Researcher: How can a small helical binder cover a surface where tyrosines and aliphatic side chains lie among charges of both signs? The target is ZntR, a transcriptional regulator from Escherichia coli.

Target sequence: MYRIGELAKMAEVTPDTIRYYEKQQMMEHEVRTEGGFRLYTESDLQRLKFIRHARQLGFSLESIRELLSIRIDPEHHTCQESKGIVQERLQEVEARIAELQSMQRSLQRLNDACCGTAHSSVYCSILEALEQGASGVKSGC

Starting minibinder: NLIDYLMSMSINDLEELLFILYDALDEVERGGDGHDEEEEIRAIIKILIAITDAIAEEKKAQQQ

A model of the two together, with the target as the first chain:
Amino acid sequence: MYRIGELAKMAEVTPDTIRYYEKQQMMEHEVRTEGGFRLYTESDLQRLKFIRHARQLGFSLESIRELLSIRIDPEHHTCQESKGIVQERLQEVEARIAELQSMQRSLQRLNDACCGTAHSSVYCSILEALEQGASGVKSGC
Amino acid sequence: NLIDYLMSMSINDLEELLFILYDALDEVERGGDGHDEEEEIRAIIKILIAITDAIAEEKKAQQQ
Repeated sequence: MYRIGELAKMAEVTPDTIRYYEKQQMMEHEVRTEGGFRLYTESDLQRLKFIRHARQLGFSLESIRELLSIRIDPEHHTCQESKGIVQERLQEVEARIAELQSMQRSLQRLNDACCGTAHSSVYCSILEALEQGASGVKSGC
Repeated sequence: NLIDYLMSMSINDLEELLFILYDALDEVERGGDGHDEEEEIRAIIKILIAITDAIAEEKKAQQQ
């Protein structure tokens, strides 16, 4: 059995985060000492670590709630349900990677268009390309 | 302003924002070595949590 401070330290979160998760019904139990302090089980610790690991992968609050519902009651859920949630997050990540790759290519073209001299910015090909949307960049050295 | 922006957000979006803010607070609390800048960042995050939570709770009460 752990007090909230011990649980927080072991899961590397703040006690405020644990209280927020309880408010969100992602952490449930109130076993209290005679002094009124909340006590948590090893199962609570494992649930908290599960939430933290899912958050590190960028799952939304809603997705984590779905994953938790499957974890708590696996006999009434299929592995396909969890896979669907992961696939959705994976698609988001893949879309972001594609956006960053497009940005990388655009920045590369801008970088290649400018010779990097100390010339006046009045005739800078990079500034001109940003005015017009990078697709028409010409070298202006 | 910030308050108008938060008030325009749905309850679900406000709850997602709170989730993100608590995660950020956790990172600051764990990674910080006690520099003044980190104390200011910690305070700002706590203020944002308080405001965002108050707005979310107000919207939930109106939904009743």

Modeller: It has to bury the nonpolar groups while leaving the polar ones partnered or in water. The structures and outcomes discussed here all come from computation, not measurement. At the start, binder helix 2 lays Phe19 against the target's Tyr20, Tyr21, Arg55, Leu61 and Ile64, while helix 3 offers acidic side chains to target Lys23.

Researcher: What do the binder mutations L18M, V28A and R30Y do?

Modeller: Together they are predicted to strengthen binding, and this design becomes the current lead. All lie on helix 2. Met18 rests on target Tyr20 as leucine did, and position 28 has no lasting contact. Arg30 touched target Glu12 and hydrogen-bonded to its backbone, but sat near the target's positive Arg52. Tyr30 lies against target Glu12 and Val13, bonding to the latter's backbone. Less repulsion and broader packing may explain the gain, though no mutation is isolated.

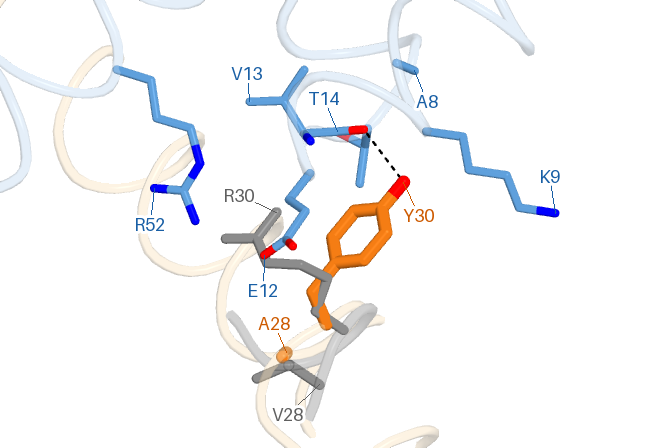
R30Y and V28A near target Glu12, Val13, Thr14 and Arg52, with old side chains gray, new ones orange and target residues blue. Dashes in these pictures mark polar contacts in a single prediction; the text follows the consensus of the predictions, so the two can differ.

Researcher: What about L17A and E27D, also on helix 2?

Modeller: Predicted binding stays about level, so neither is kept. Position 17 is off the interface. The shorter Asp27 loses glutamate's salt bridge to target Arg52. The bridges to target Lys23 also go, while binder Arg42 gains one with target Asp16, perhaps compensating.

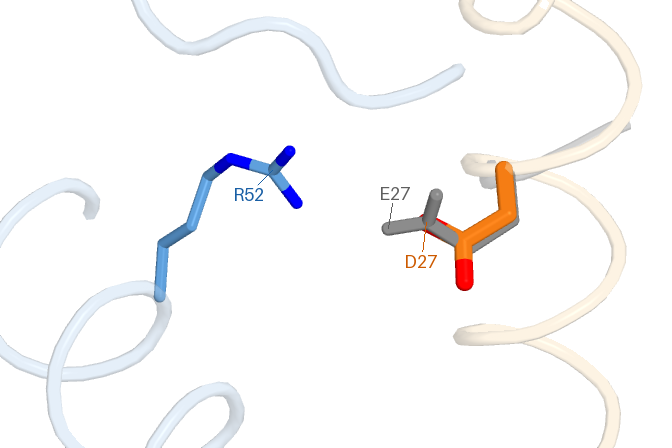
E27D beside target Arg52.

Researcher: And N12A, E16Q, E27D and E39K together?

Modeller: Little change in binding is expected, and the current lead stands. On helix 2, Gln16 retains contact with target Ser60 and the Leu61 backbone, but gives up glutamate's packing against Leu61 and its bond to the Glu62 backbone. Bridges to target Arg52 and Lys23 give way to others with Arg65 and Asp16. Binder positions 12 and 39 make no lasting contact.

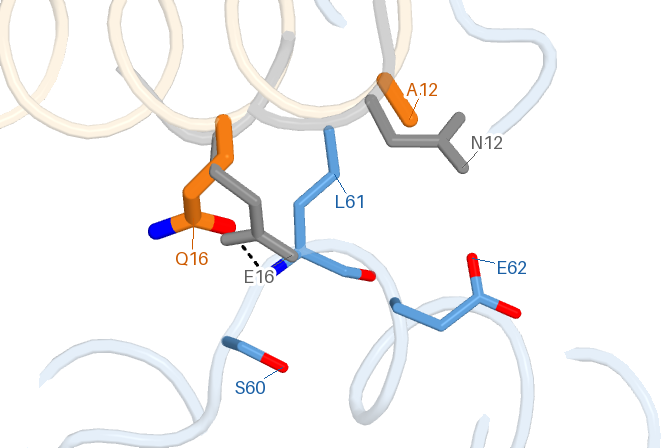
E16Q and N12A with target Ser60, Leu61 and Glu62.

Researcher: How do Y30F and E57Q fare?

Modeller: They leave modelled binding much the same and are not adopted. Phe30 loses the hydrogen bond to target Val13 but covers Glu12, Val13 and Thr14, suggesting that the ring matters more than the hydroxyl. On helix 3, neutral Gln57 only grazes target Lys23, where glutamate formed a salt bridge.

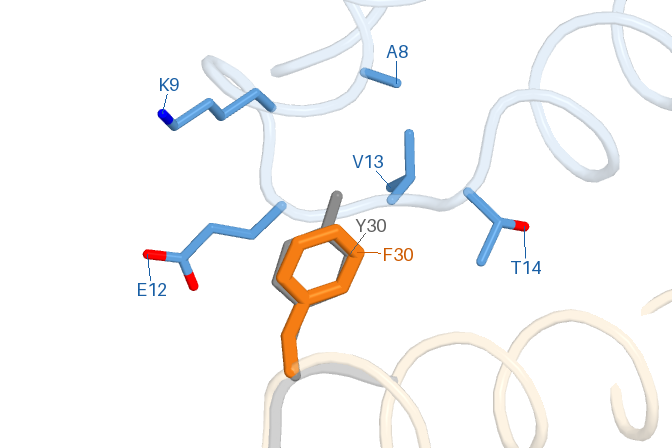
Y30F near target Glu12, Val13 and Thr14.

Researcher: What happens when E16Q is paired with D23G?

Modeller: The pair is predicted to strengthen binding, and both enter the current lead. Gln16 behaves as before. Gly23, midway along helix 2, surrenders aspartate's packing and salt bridge with target Arg55, and binder Asp26 now settles against that arginine. Removing the side chain may give Arg55 room. Since E16Q appeared earlier without a gain, glycine is the likelier cause, but the accompanying mutations differed.

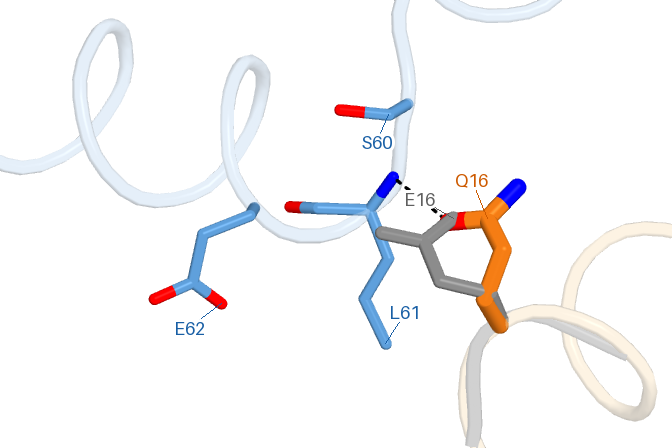
E16Q beside target Ser60, Leu61 and Glu62.

Researcher: What follows from D26Y and E27N?

Modeller: They are predicted to weaken binding greatly and are discarded. Asp26 hydrogen-bonded to target Thr14 and Thr17 and paired with Arg55, whereas Glu27 merely brushed target Gln56. The variant cannot be placed reliably, so its contacts are unknown. A bulky, neutral ring probably cannot replace a compact carboxylate in that polar network.

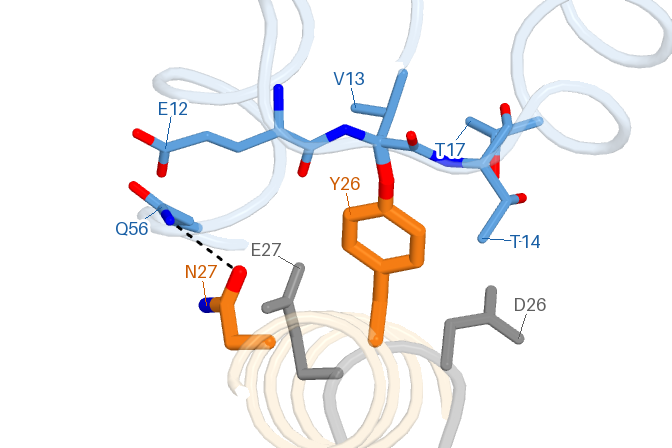
D26Y and E27N near target Val13, Thr14, Thr17 and Gln56, with the old binder overlaid on the new pose.

Researcher: What about E40R and A56L on helix 3?

Modeller: A slight strengthening of binding is predicted, and both are carried forward. Neither position holds a contact before or after. Elsewhere, binder Lys60 is no longer near the like charge of target Lys23, and binder Glu15 loses side-chain hydrogen bonds to target Tyr20 and Gln24. These shifts do not clearly explain the gain.

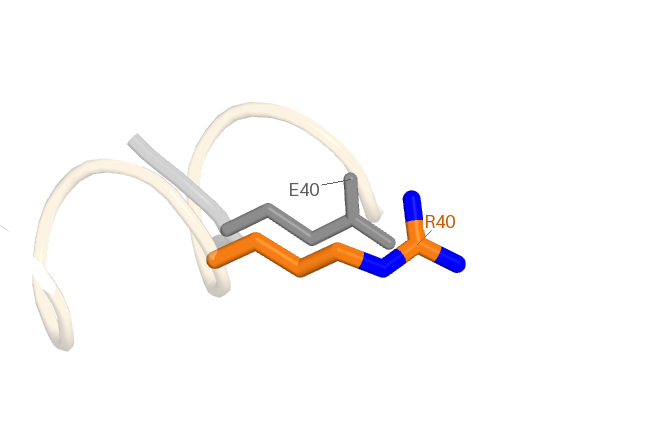
E40R, with no target residue close enough to draw.

Researcher: Do D4E, D36P and E57Q change anything?

Modeller: Computed binding is essentially unchanged, so the current lead remains. Positions 4, on helix 1, and 36, on helix 3, are off the interface. Both Asp53 and position 57 of the binder lose their bridges to target Lys23, while binder Lys46 gains one with target Asp16. These ion pairs seem exchangeable.

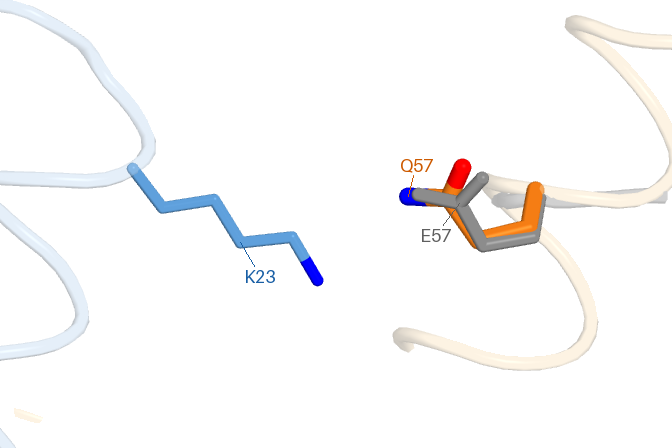
E57Q with target Lys23.

Researcher: How does the round with E15I, Y22K, K46H and D53Y turn out?

Modeller: Binding is predicted to weaken sharply, and none is retained. Tyr22, on helix 2, lay across target Asp16, Thr17 and Tyr20, and a flexible, charged lysine may be a poor substitute for its ring. However, Glu15 also bonded to target Tyr20, Lys46 skimmed target Asp16, and Asp53 paired with target Lys23. With no trustworthy new arrangement, the cause remains open.

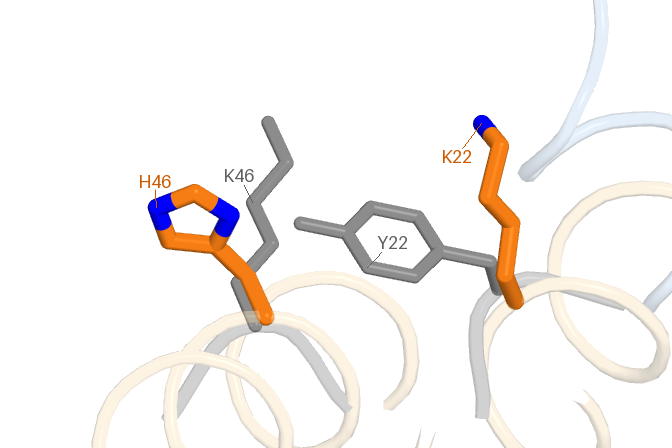
Y22K and K46H, with the old binder overlaid on the new pose and no target residue close enough to draw.

Researcher: And E27D with E38A?

Modeller: Predicted binding holds steady, and they are set aside. Position 27, without a contact in the current lead, gains a salt bridge to target Arg55 as binder Asp26 loses its own. The arginine apparently just changes partners. Position 38 stays clear of the target.

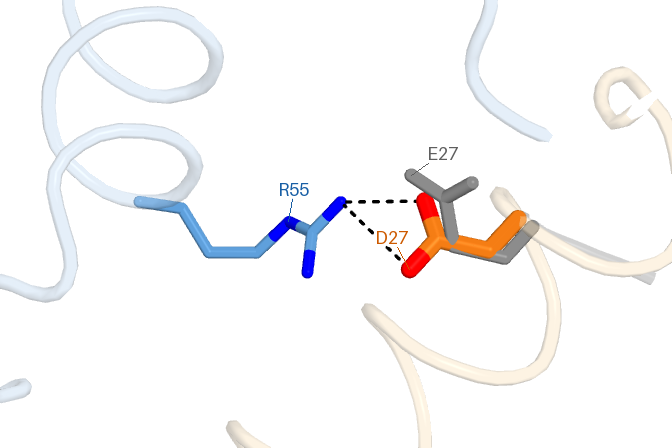
E27D beside target Arg55.

Researcher: What do M18Y, G23W and L25H do along helix 2?

Modeller: This combination is predicted to weaken binding substantially, so it is dropped. Tyr18 still meets target Tyr20. Trp23 presses against target Arg55 and Gln56, and His25 against Thr14, where their predecessors made only glancing contact. Yet binder Asp26 stops packing against Arg55, and binder Asp53 loses target Lys23. The large indole may disrupt a better arrangement, though the other mutations could contribute.

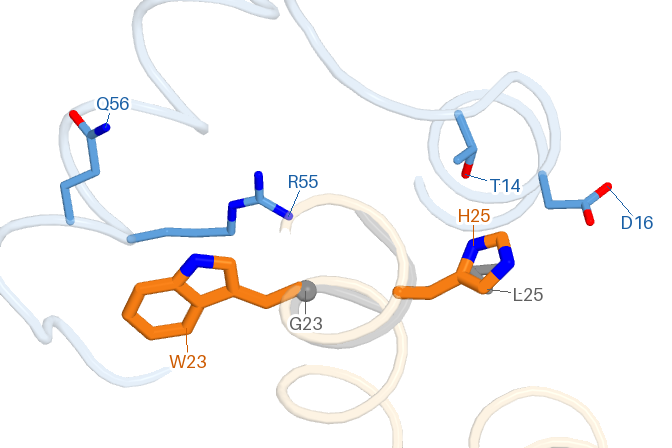
G23W and L25H with target Thr14, Asp16, Arg55 and Gln56.

Researcher: What about E15I, G23D and E57T?

Modeller: They too are predicted to weaken binding greatly, leaving the current lead in place. Ile15 keeps the backbone hydrogen bond with target Tyr20, Thr57 loses target Lys23, and Asp23 now pairs with target Arg52. Binder Gln16 lets go of target Ser60 and Leu61, while binder Phe19 leaves target Ile64 and meets Gln24 and Met26. This suggests that helix 2 shifts, possibly drawn by the restored aspartate.

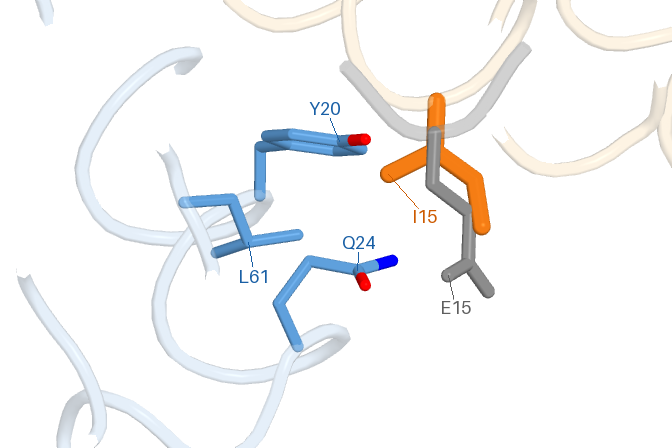
E15I near target Tyr20, Gln24 and Leu61.

Researcher: How do Y22W and L25H compare with the current lead?

Modeller: Much weaker binding is expected, and neither is kept. The new contacts are unknown. Tryptophan may be too large for Tyr22's place against target Asp16, Thr17 and Tyr20. Alternatively, polar histidine may suit position 25 poorly, since both designs carrying it fall well behind.

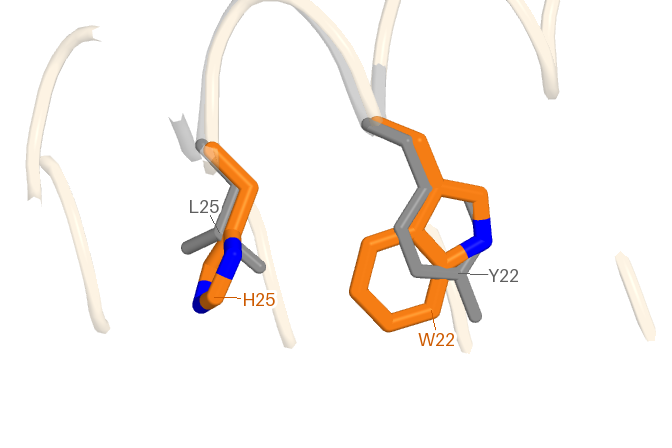
Y22W and L25H, with the old binder overlaid on the new pose and no target residue close enough to draw.

Researcher: And Y5R on helix 1 with I44E on helix 3?

Modeller: Modelled binding hardly moves, so the current lead stays. Neither position engages the target before or after. Binder Glu15 loses its backbone bond with target Tyr20, and binder Glu57 its bridge to target Lys23, suggesting that both are dispensable.

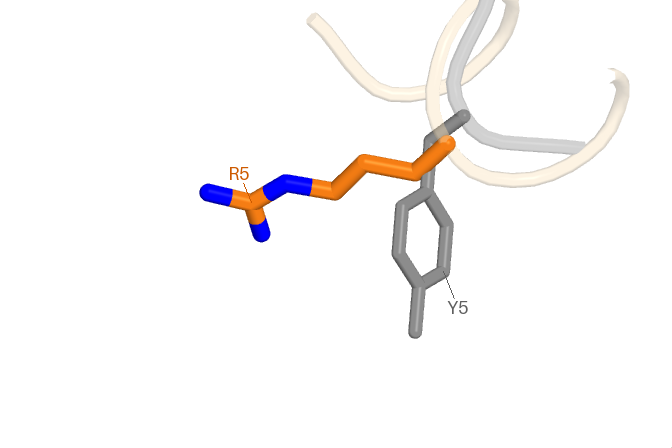
Y5R, with no target residue close enough to draw.

Researcher: What comes of Q16W, F19I, Y22N and D26T?

Modeller: They are predicted to weaken binding severely and are rejected. No dependable pose emerges. The replaced residues spanned the site, from Gln16 at target Ser60 to Asp26 at target Thr14. Losing the rings of Phe19 and Tyr22 along with the carboxylate plausibly removes both nonpolar and polar anchors, but their shares cannot be separated.

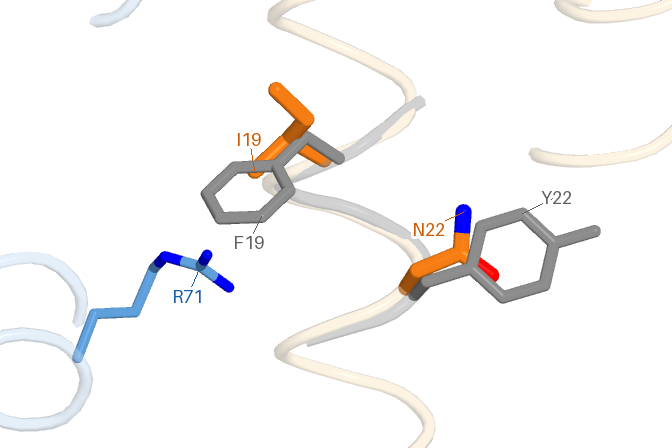
F19I and Y22N with target Arg71, the old binder overlaid on the new pose.

Researcher: What about I20L, I41R, R42M and Q63A?

Modeller: This set is predicted to strengthen binding slightly and joins the current lead. Met42, on helix 3, just reaches target Thr14, where arginine had no lasting contact. The other positions remain off the interface, so the contacts offer little explanation.

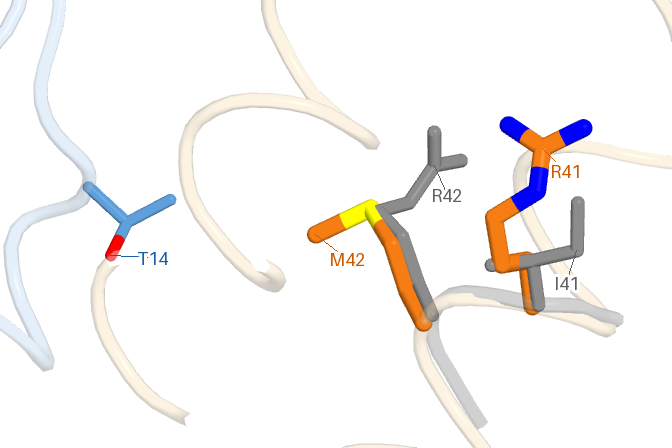
R42M and I41R with target Thr14.

Researcher: How does E27D fare alongside L48T?

Modeller: Expected binding is about the same, and neither is adopted. Asp27 again takes target Arg55 from binder Asp26, while binder Leu25 moves from target Asp16 to Thr14. Position 48, on helix 3, has no lasting contact either way.

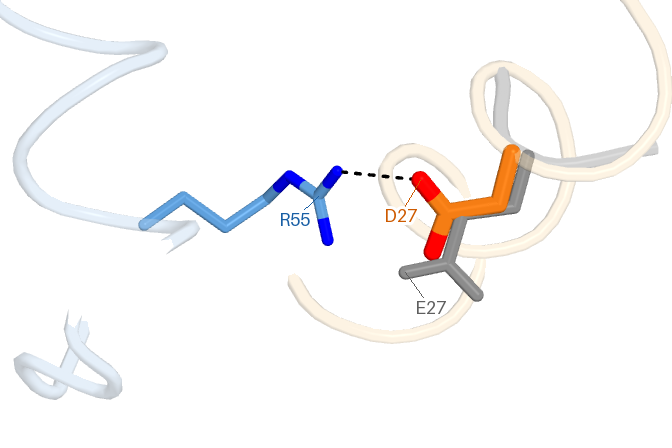
E27D with target Arg55.

Researcher: And E15D with D33G?

Modeller: They make no appreciable difference to predicted binding and are not kept. Asp15, like glutamate, only skirts target Tyr20 and Leu61, now brushing Gln24 too. Loop position 33 stays off the target. Binder Glu27 gains a bridge to target Arg52 without evident benefit.

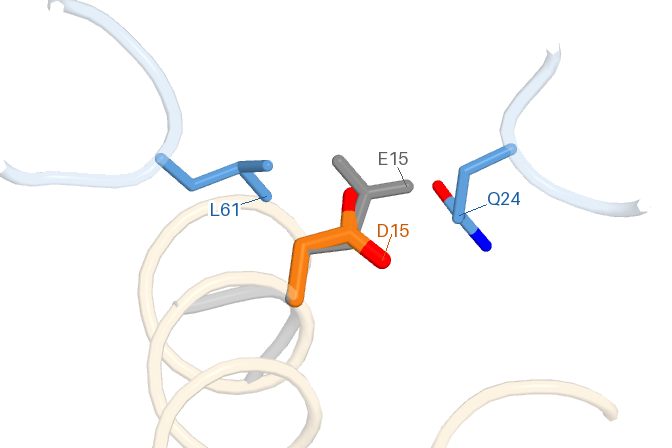
E15D near target Gln24 and Leu61.

Researcher: Which design is best overall?

Modeller: It is the one carrying L18M, V28A, R30Y, E16Q, D23G, E40R, A56L, I20L, I41R, R42M and Q63A. It is predicted to bind far better than the start, with moderate confidence in the modelled interface.

Final sequence: NLIDYLMSMSINDLEQLMFLLYGALDEAEYGGDGHDEEERRMAIIKILIAITDAILEEKKAQAQ

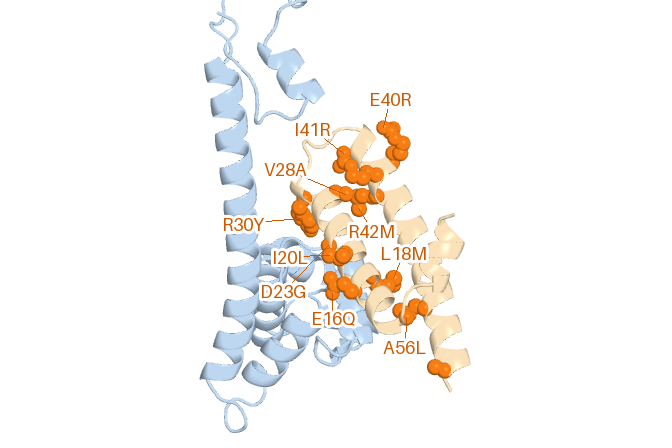
The whole final complex, with the target pale blue, the binder pale orange and side chains that differ from the start as orange spheres.

Researcher: So what does this target want from a binder?

Modeller: The predictions favor a helix combining aromatic packing with a compact acidic anchor. Phe19 sits among target Tyr21, Arg55, Leu61 and Ile64, while Tyr22 and Met18 cover target Tyr20. Asp26 ties together target Thr14, Thr17 and Arg55. At one end, glutamine or glutamate at position 16 bonds to the target Leu61 backbone. At the other, tyrosine or phenylalanine at 30 covers target Glu12 and Val13. Glycine at 23 appears to leave useful room.

The predictions disfavor designs that replace Tyr22 or Asp26, or put tryptophan or aspartate at 23 or histidine at 25, although each of those mutations came with others. Salt bridges from position 27 and helix 3 often come and go with little computed effect, so the fit of helix 2's rings and Asp26 appears to deserve priority over extra ion pairs.